Reshaping a minibinder for a bacterial isomerase

The target is 5-carboxymethyl-2-hydroxymuconate isomerase from an Armatimonadota bacterium: MPHVVLEVTDNLPEAAEVGPLLAELAKAIGGIESVDPKAVKVYANVRQHWAMGQGASPGFCHLTICVLSGRPLELRRQMADRLYSVLRSHFSRSLASGLASSTLEVREMDAQTYRKG

The starting binder has 66 residues: GPSSEEEERVLREALLREAARILKKYPPDSQAAYQIRAMMRALRKGKADAAFGRRYLDFVLRKYPQ

Folding the sequences together gives this model.
Amino acid sequence: MPHVVLEVTDNLPEAAEVGPLLAELAKAIGGIESVDPKAVKVYANVRQHWAMGQGASPGFCHLTICVLSGRPLELRRQMADRLYSVLRSHFSRSLASGLASSTLEVREMDAQTYRKG
Amino acid sequence: GPSSEEEERVLREALLREAARILKKYPPDSQAAYQIRAMMRALRKGKADAAFGRRYLDFVLRKYPQ
């Protein structure tokens, strides 16, 4: 049941090609142990309204990986590492140039309140 | 090859001159100026090519019109 959410500022040229990135992220998370590929959802918000703190890069890209609670930390680290590599590869030109920064977080969802159909 | 590298250099230099002209039209502490300077720095360091820098500059002009 992973939900993978990309947040990206619209000043990054690579944001024009999010479709291939989303497909690659879906493939990457779907290949990890205990993930049902048919339950994977990956989507993006290309933000039109944002501001950066003083001294920050002028843009950002951020992934949130939401998974049901109960997976061991080692597996959650594997998710983070694999998807972070995909994220950084896609935005590599903005990252190398200093025009963007990248972050990622794995968040656990409460199984008692999660519903699926 | 060598002519492709020379063409790229010419394009980067032209973009830097255009960016410098545009930069003067924004308040120095504006978001537009901040982003244009970041792009110019990337071009000067050879960390961005002209096509990449062009897309970035065009974005800034659309987002922060005069």

The site on the target combines helical residues, including P13, E14, R93, S94 and S97, with loop residues such as D10, N11, Q48, A56, P58 and L99. The binder meets it with its second and third helices and the loop between them. All structures and effects here are computed, and none has been confirmed by experiment. Each step makes its replacements in the binder, starting from the best design so far, and is judged against that design.

We begin with R9->E, at a first-helix position with no lasting target contact. Can you tell whether it damages the interface?

Prediction: No, it likely benefits binding, and E9 is kept. The glutamate makes no lasting contact either, so the interface offers no direct explanation.

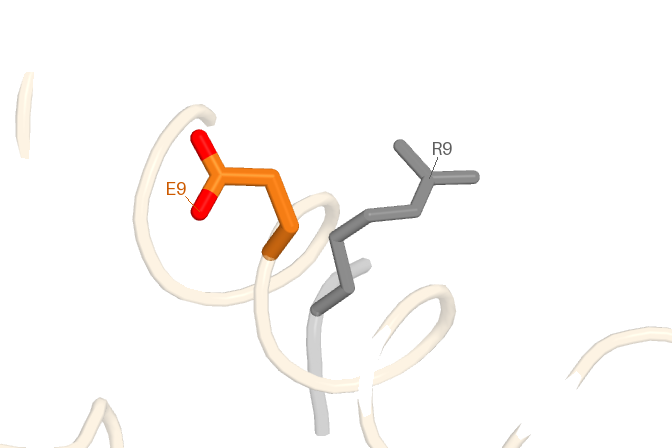
R9->E, with no target residue near enough to draw; close-ups show the old side chain in gray, the new one in orange and target residues in blue. These views use one predicted model apiece and draw its polar contacts as dashes; some don't hold up in repeat predictions, and the text doesn't count them.

F52, in the third helix, rests against the target's P13, E14, R93 and S94. Is F52->K likely to harm binding?

Prediction: Yes, likely very harmful. The binder can no longer be placed with confidence. A flexible, charged chain is probably a poor substitute for a flat, nonpolar ring, especially beside the target's positive R93.

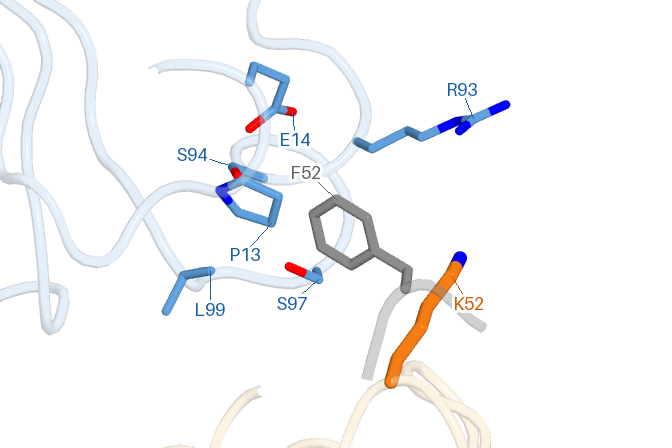
F52->K with target residues P13, E14, R93, S94, S97 and L99.

M39, in the second helix, only grazes the target's L99. Does M39->W do anything to binding?

Prediction: Yes, it weakens it. No dependable arrangement of the complex emerges. The rigid double ring may be too bulky for this space.

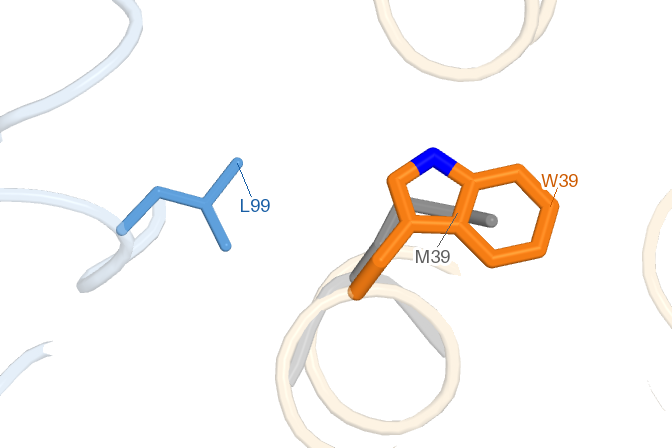
M39->W with the target's L99.

A42, a turn further along, sits against the target's S97. How would you rate A42->T?

Prediction: Harmful, most likely. The binder's position again becomes uncertain. Threonine branches close to the backbone and favors helices less than alanine, and either trait could disturb a close approach.

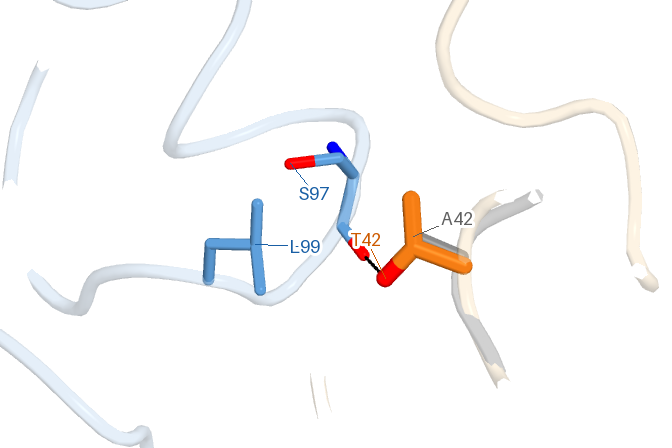
A42->T with target residues S97 and L99.

The binder's L11, in the first helix, has no persistent contact with the target. Would L11->N damage the interface?

Prediction: No, it likely benefits binding greatly, and it is carried forward. The asparagine also stays out of contact. Elsewhere, the binder's K63 now lies against the target's D10, while its Y56 loses a hydrogen bond to the target's N11. These shifts do not readily explain so large a gain.

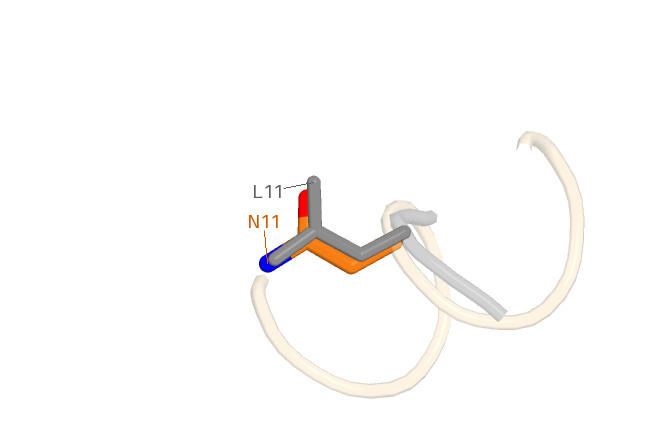
L11->N, with no target residue near enough to draw.

Y34, in the second helix, hydrogen-bonds to the backbone of the target's A56 and leans on its P58, while F52 covers the patch around the target's P13 and R93. Is Y34->N together with F52->W likely to be harmful?

Prediction: Yes, likely very harmful. N34 hardly reaches the target's A56 and P58, and W52 lies against the target's L99 instead of the original patch. The binder's Q31 and Q35 find new partners, but its D49 salt bridge and R55 backbone hydrogen bond disappear. The binder seems to have shifted, and either replacement could be responsible.

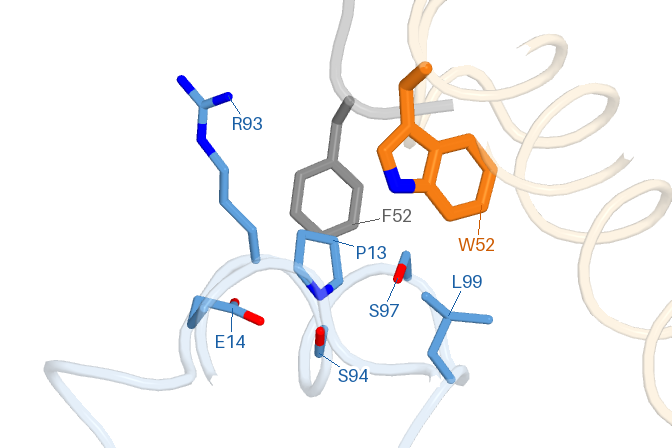
F52->W with target residues P13, E14, R93, S94, S97 and L99.

Now take F52->Q alone, replacing the ring that spans the target's P13, E14, R93 and S94. Does it affect binding at all?

Prediction: Yes, it weakens it greatly. Q52 hydrogen-bonds to the target's S97 and R93 backbone, but the old packing is gone. The binder's A42 moves from the target's S97 to L99, and its R55 loses the hydrogen bond to the target's P13. New polar bonds apparently cannot make up for the ring's fit.

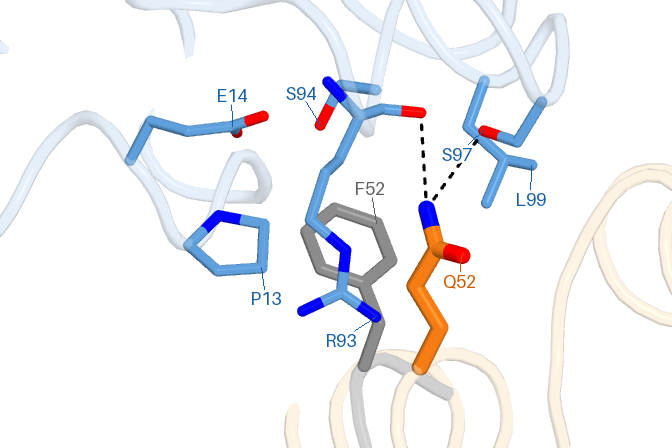
F52->Q with target residues P13, E14, R93, S94, S97 and L99.

Return to M39 and its light touch on the target's L99. How would you rate M39->L?

Prediction: Beneficial, most likely, and L39 stays. It touches the target's L99 just as lightly, so added contact is not the explanation. Leucine may steady the helix while fitting where tryptophan does not.

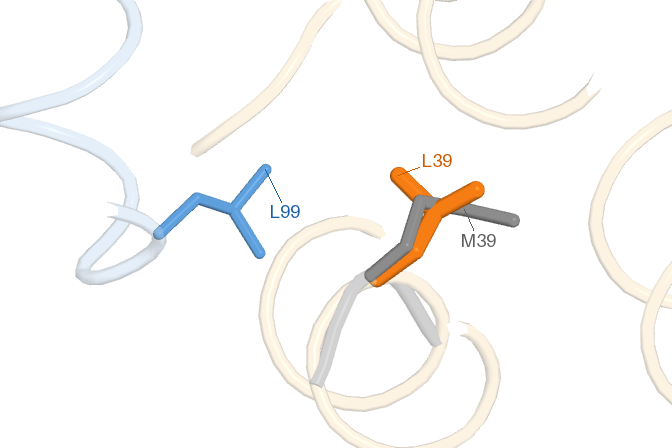
M39->L with the target's L99.

A42 meets the target's S97, and F59, in the third helix, lies over the target's D10 and N11. Can you tell whether A42->E with F59->A damages the interface?

Prediction: Yes, binding likely suffers badly. The modelled complex is too uncertain for its contacts to be read. Glutamate may crowd a tight spot and alanine may leave a gap, but their effects cannot be separated here.

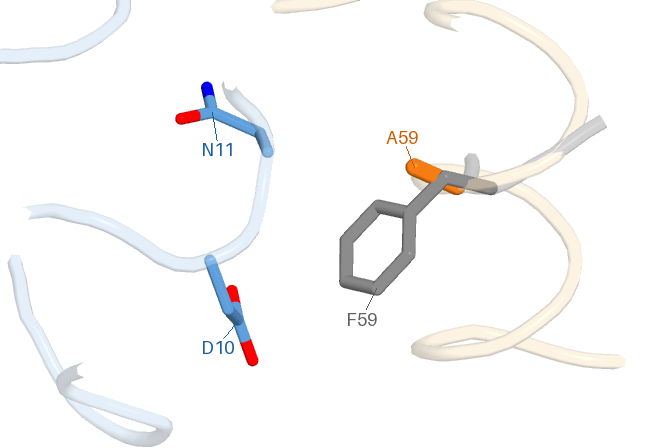
F59->A with target residues D10 and N11.

Q31, in the second helix, brushes the target's W50, and D49, in the loop, forms a salt bridge with the target's R93. Is Q31->E with D49->K likely to harm binding?

Prediction: Yes, likely harmful. Neither new residue holds a target contact, and the binder's K63 stops packing against the target's D10. Turning an attraction to R93 into a potential repulsion is a plausible cause, though E31 may contribute.

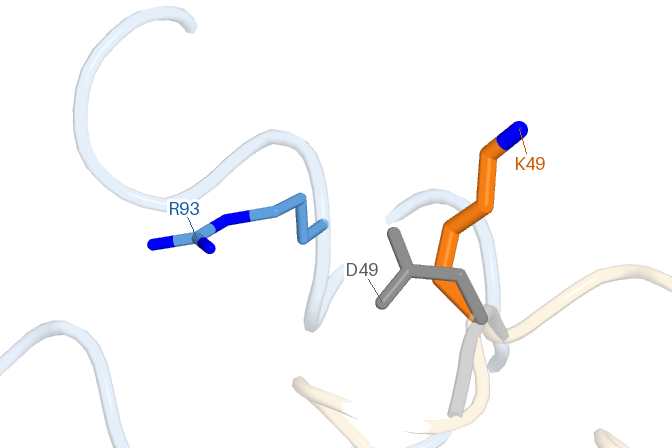
D49->K with the target's R93.

Q35, in the second helix, touches the target's N11 and hydrogen-bonds to it. Does Q35->M do anything to binding?

Prediction: Yes, it weakens it greatly. Methionine lies against the target's N11 and W50, but the hydrogen bond is lost, as is the packing of the binder's K63 against the target's D10. The target's asparagine probably needs a polar partner more than extra nonpolar contact.

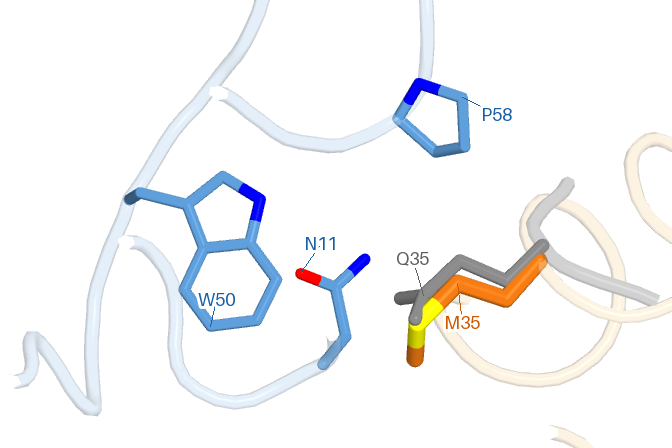
Q35->M with target residues N11, W50 and P58.

R55, in the third helix, rests on the target's P13 and hydrogen-bonds to its backbone. It also forms a salt bridge with the target's E17 and lies near the target's like-charged R93. How would you rate R55->Q?

Prediction: Neutral, most likely, so R55 remains. Glutamine retains only the packing against P13. Relief from repulsion may offset the lost polar bonds, or those bonds may be worth little.

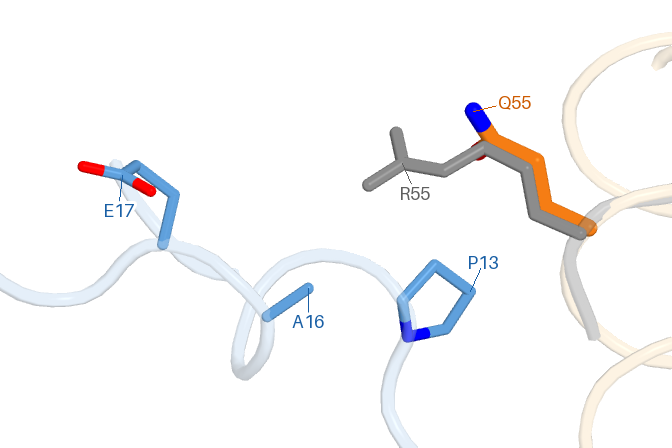
R55->Q with target residues P13, A16 and E17.

K24, in the first helix, makes no sustained contact with the target. Would K24->A damage the interface?

Prediction: No, binding likely holds, but without a gain the replacement is not adopted. Alanine is also out of contact, and both residues suit a helix.

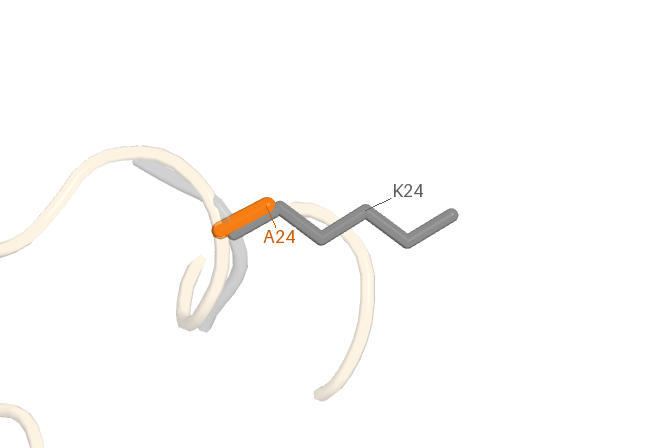
K24->A, with no target residue near enough to draw.

K63, in the third helix, lies against the target's D10, forms a salt bridge with it and hydrogen-bonds to the backbone of the target's Q48. Is K63->R likely to be harmful?

Prediction: Yes, likely harmful. Arginine keeps both polar links, but its packing moves from D10 to Q48. Since the charge is unchanged, the broader tip may simply fit less well.

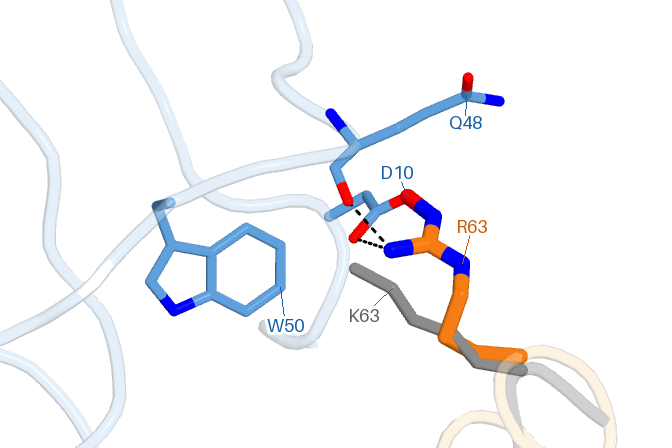
K63->R with target residues D10, Q48 and W50.

Consider F52->D, again at the ring nestled against the target's P13, E14, R93 and S94. Does it change binding at all?

Prediction: Yes, it weakens it greatly. The binder has no reliable placement. Although aspartate could attract the target's R93, it is probably too short and polar to cover this patch, and it may repel the target's E14.

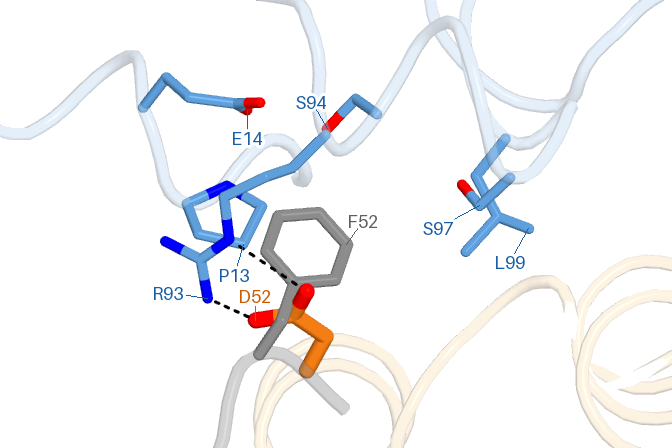
F52->D with target residues P13, E14, R93, S94, S97 and L99.

F59 still covers the target's D10 and N11. How would you rate F59->R?

Prediction: Neutral, most likely, and it is not carried forward. Arginine hydrogen-bonds to the backbone of the target's D10 and reaches the target's P13. These contacts seem to compensate for the ring, suggesting that this position need not be aromatic.

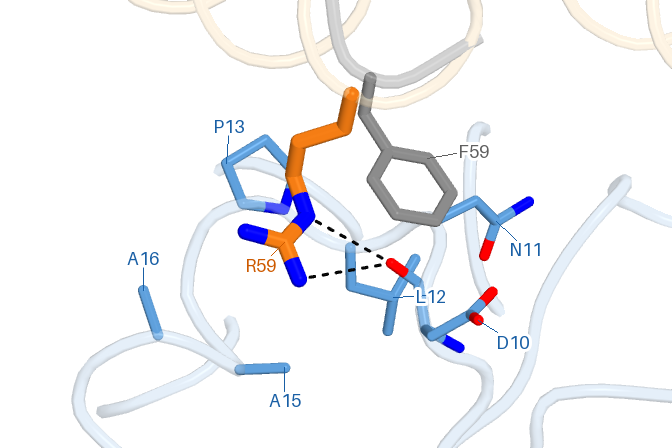
F59->R with target residues D10, N11, L12, P13, A15 and A16.

Q35 hydrogen-bonds to the target's N11, and F52 sits against the target's P13, E14, R93 and S94. Can you tell whether Q35->E with F52->M damages the interface?

Prediction: Yes, binding likely suffers badly. E35 loses the hydrogen bond and only skims the target's N11, W50 and P58. M52 keeps the old patch except for E14. Either loss could matter, so this step cannot tell us whether methionine alone would serve at 52.

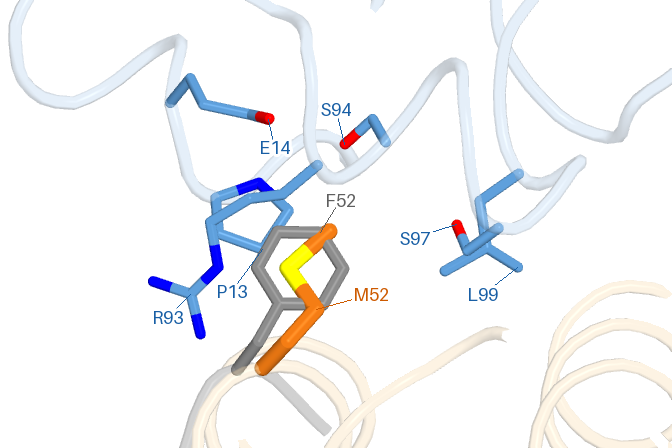
F52->M with target residues P13, E14, R93, S94, S97 and L99.

I22, in the first helix, has no regular target contact, while F59 lies on the target's D10 and N11. Is I22->V with F59->I likely to harm binding?

Prediction: No, likely beneficial, and both are kept. V22 remains out of contact, and I59 settles against the target's N11 and P13. A compact nonpolar side chain may suit the proline ring, but an indirect effect of V22 could equally explain the gain.

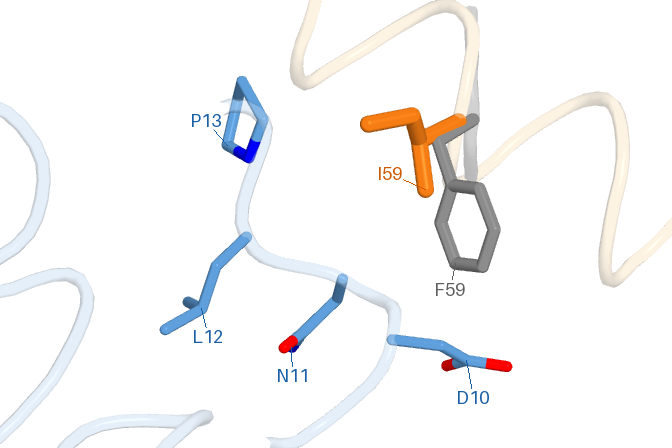
F59->I with target residues D10, N11, L12 and P13.

In this updated design, R55 still touches and hydrogen-bonds to the target's P13 and sits near its R93, but lacks the salt bridge to its E17. Does R55->Q do anything to binding here?

Prediction: Not really, it is neutral, and arginine stays. Q55 keeps the packing against P13 without the hydrogen bond, and the binder's K47 leaves the target's S97. As before, arginine's polar interactions appear dispensable.

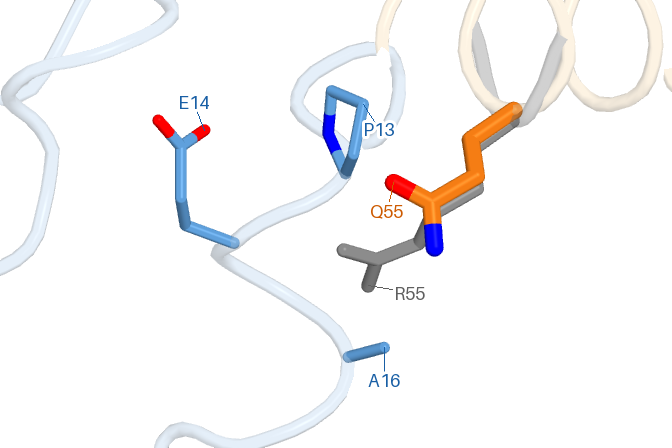
R55->Q with target residues P13, E14 and A16.

The best design overall carries R9->E, L11->N, I22->V, M39->L and F59->I. Its interface is modelled with confidence, and it is predicted to bind far better than the starting design.

Its sequence is: GPSSEEEEEVNREALLREAARVLKKYPPDSQAAYQIRALMRALRKGKADAAFGRRYLDIVLRKYPQ

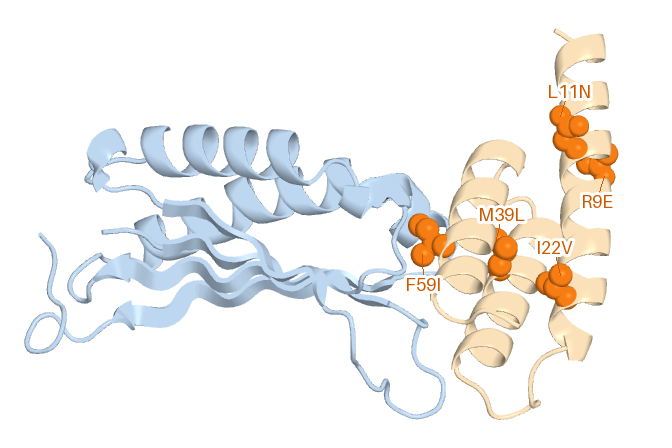
The whole final complex, with the target in pale blue, the binder in pale orange and the side chains that differ from the start as orange spheres.

So what does this target want from a binder? The predictions favor phenylalanine at 52, covering the target's P13, E14, R93 and S94, and glutamine at 35, hydrogen-bonded to the target's N11. They favor lysine at 63 beside the target's D10 and Q48, a small alanine at 42 against the target's S97, and leucine at 39 near the target's L99. Y34 on the target's A56 and P58 and D49 opposite the target's R93 also look worth keeping, though each is changed only alongside another residue. The binder's A38, K47 and Y56 complete the interface but are untested.

There is more freedom at 55, which accepts arginine or glutamine, and at 59, which accepts phenylalanine, arginine or, in company with V22, isoleucine. The predictions also favor the binder's E9 and N11, away from the interface, for reasons the contacts leave open. They argue against polar or charged residues at 52, methionine at 35, a bulky ring at 39, threonine at 42 and arginine at 63.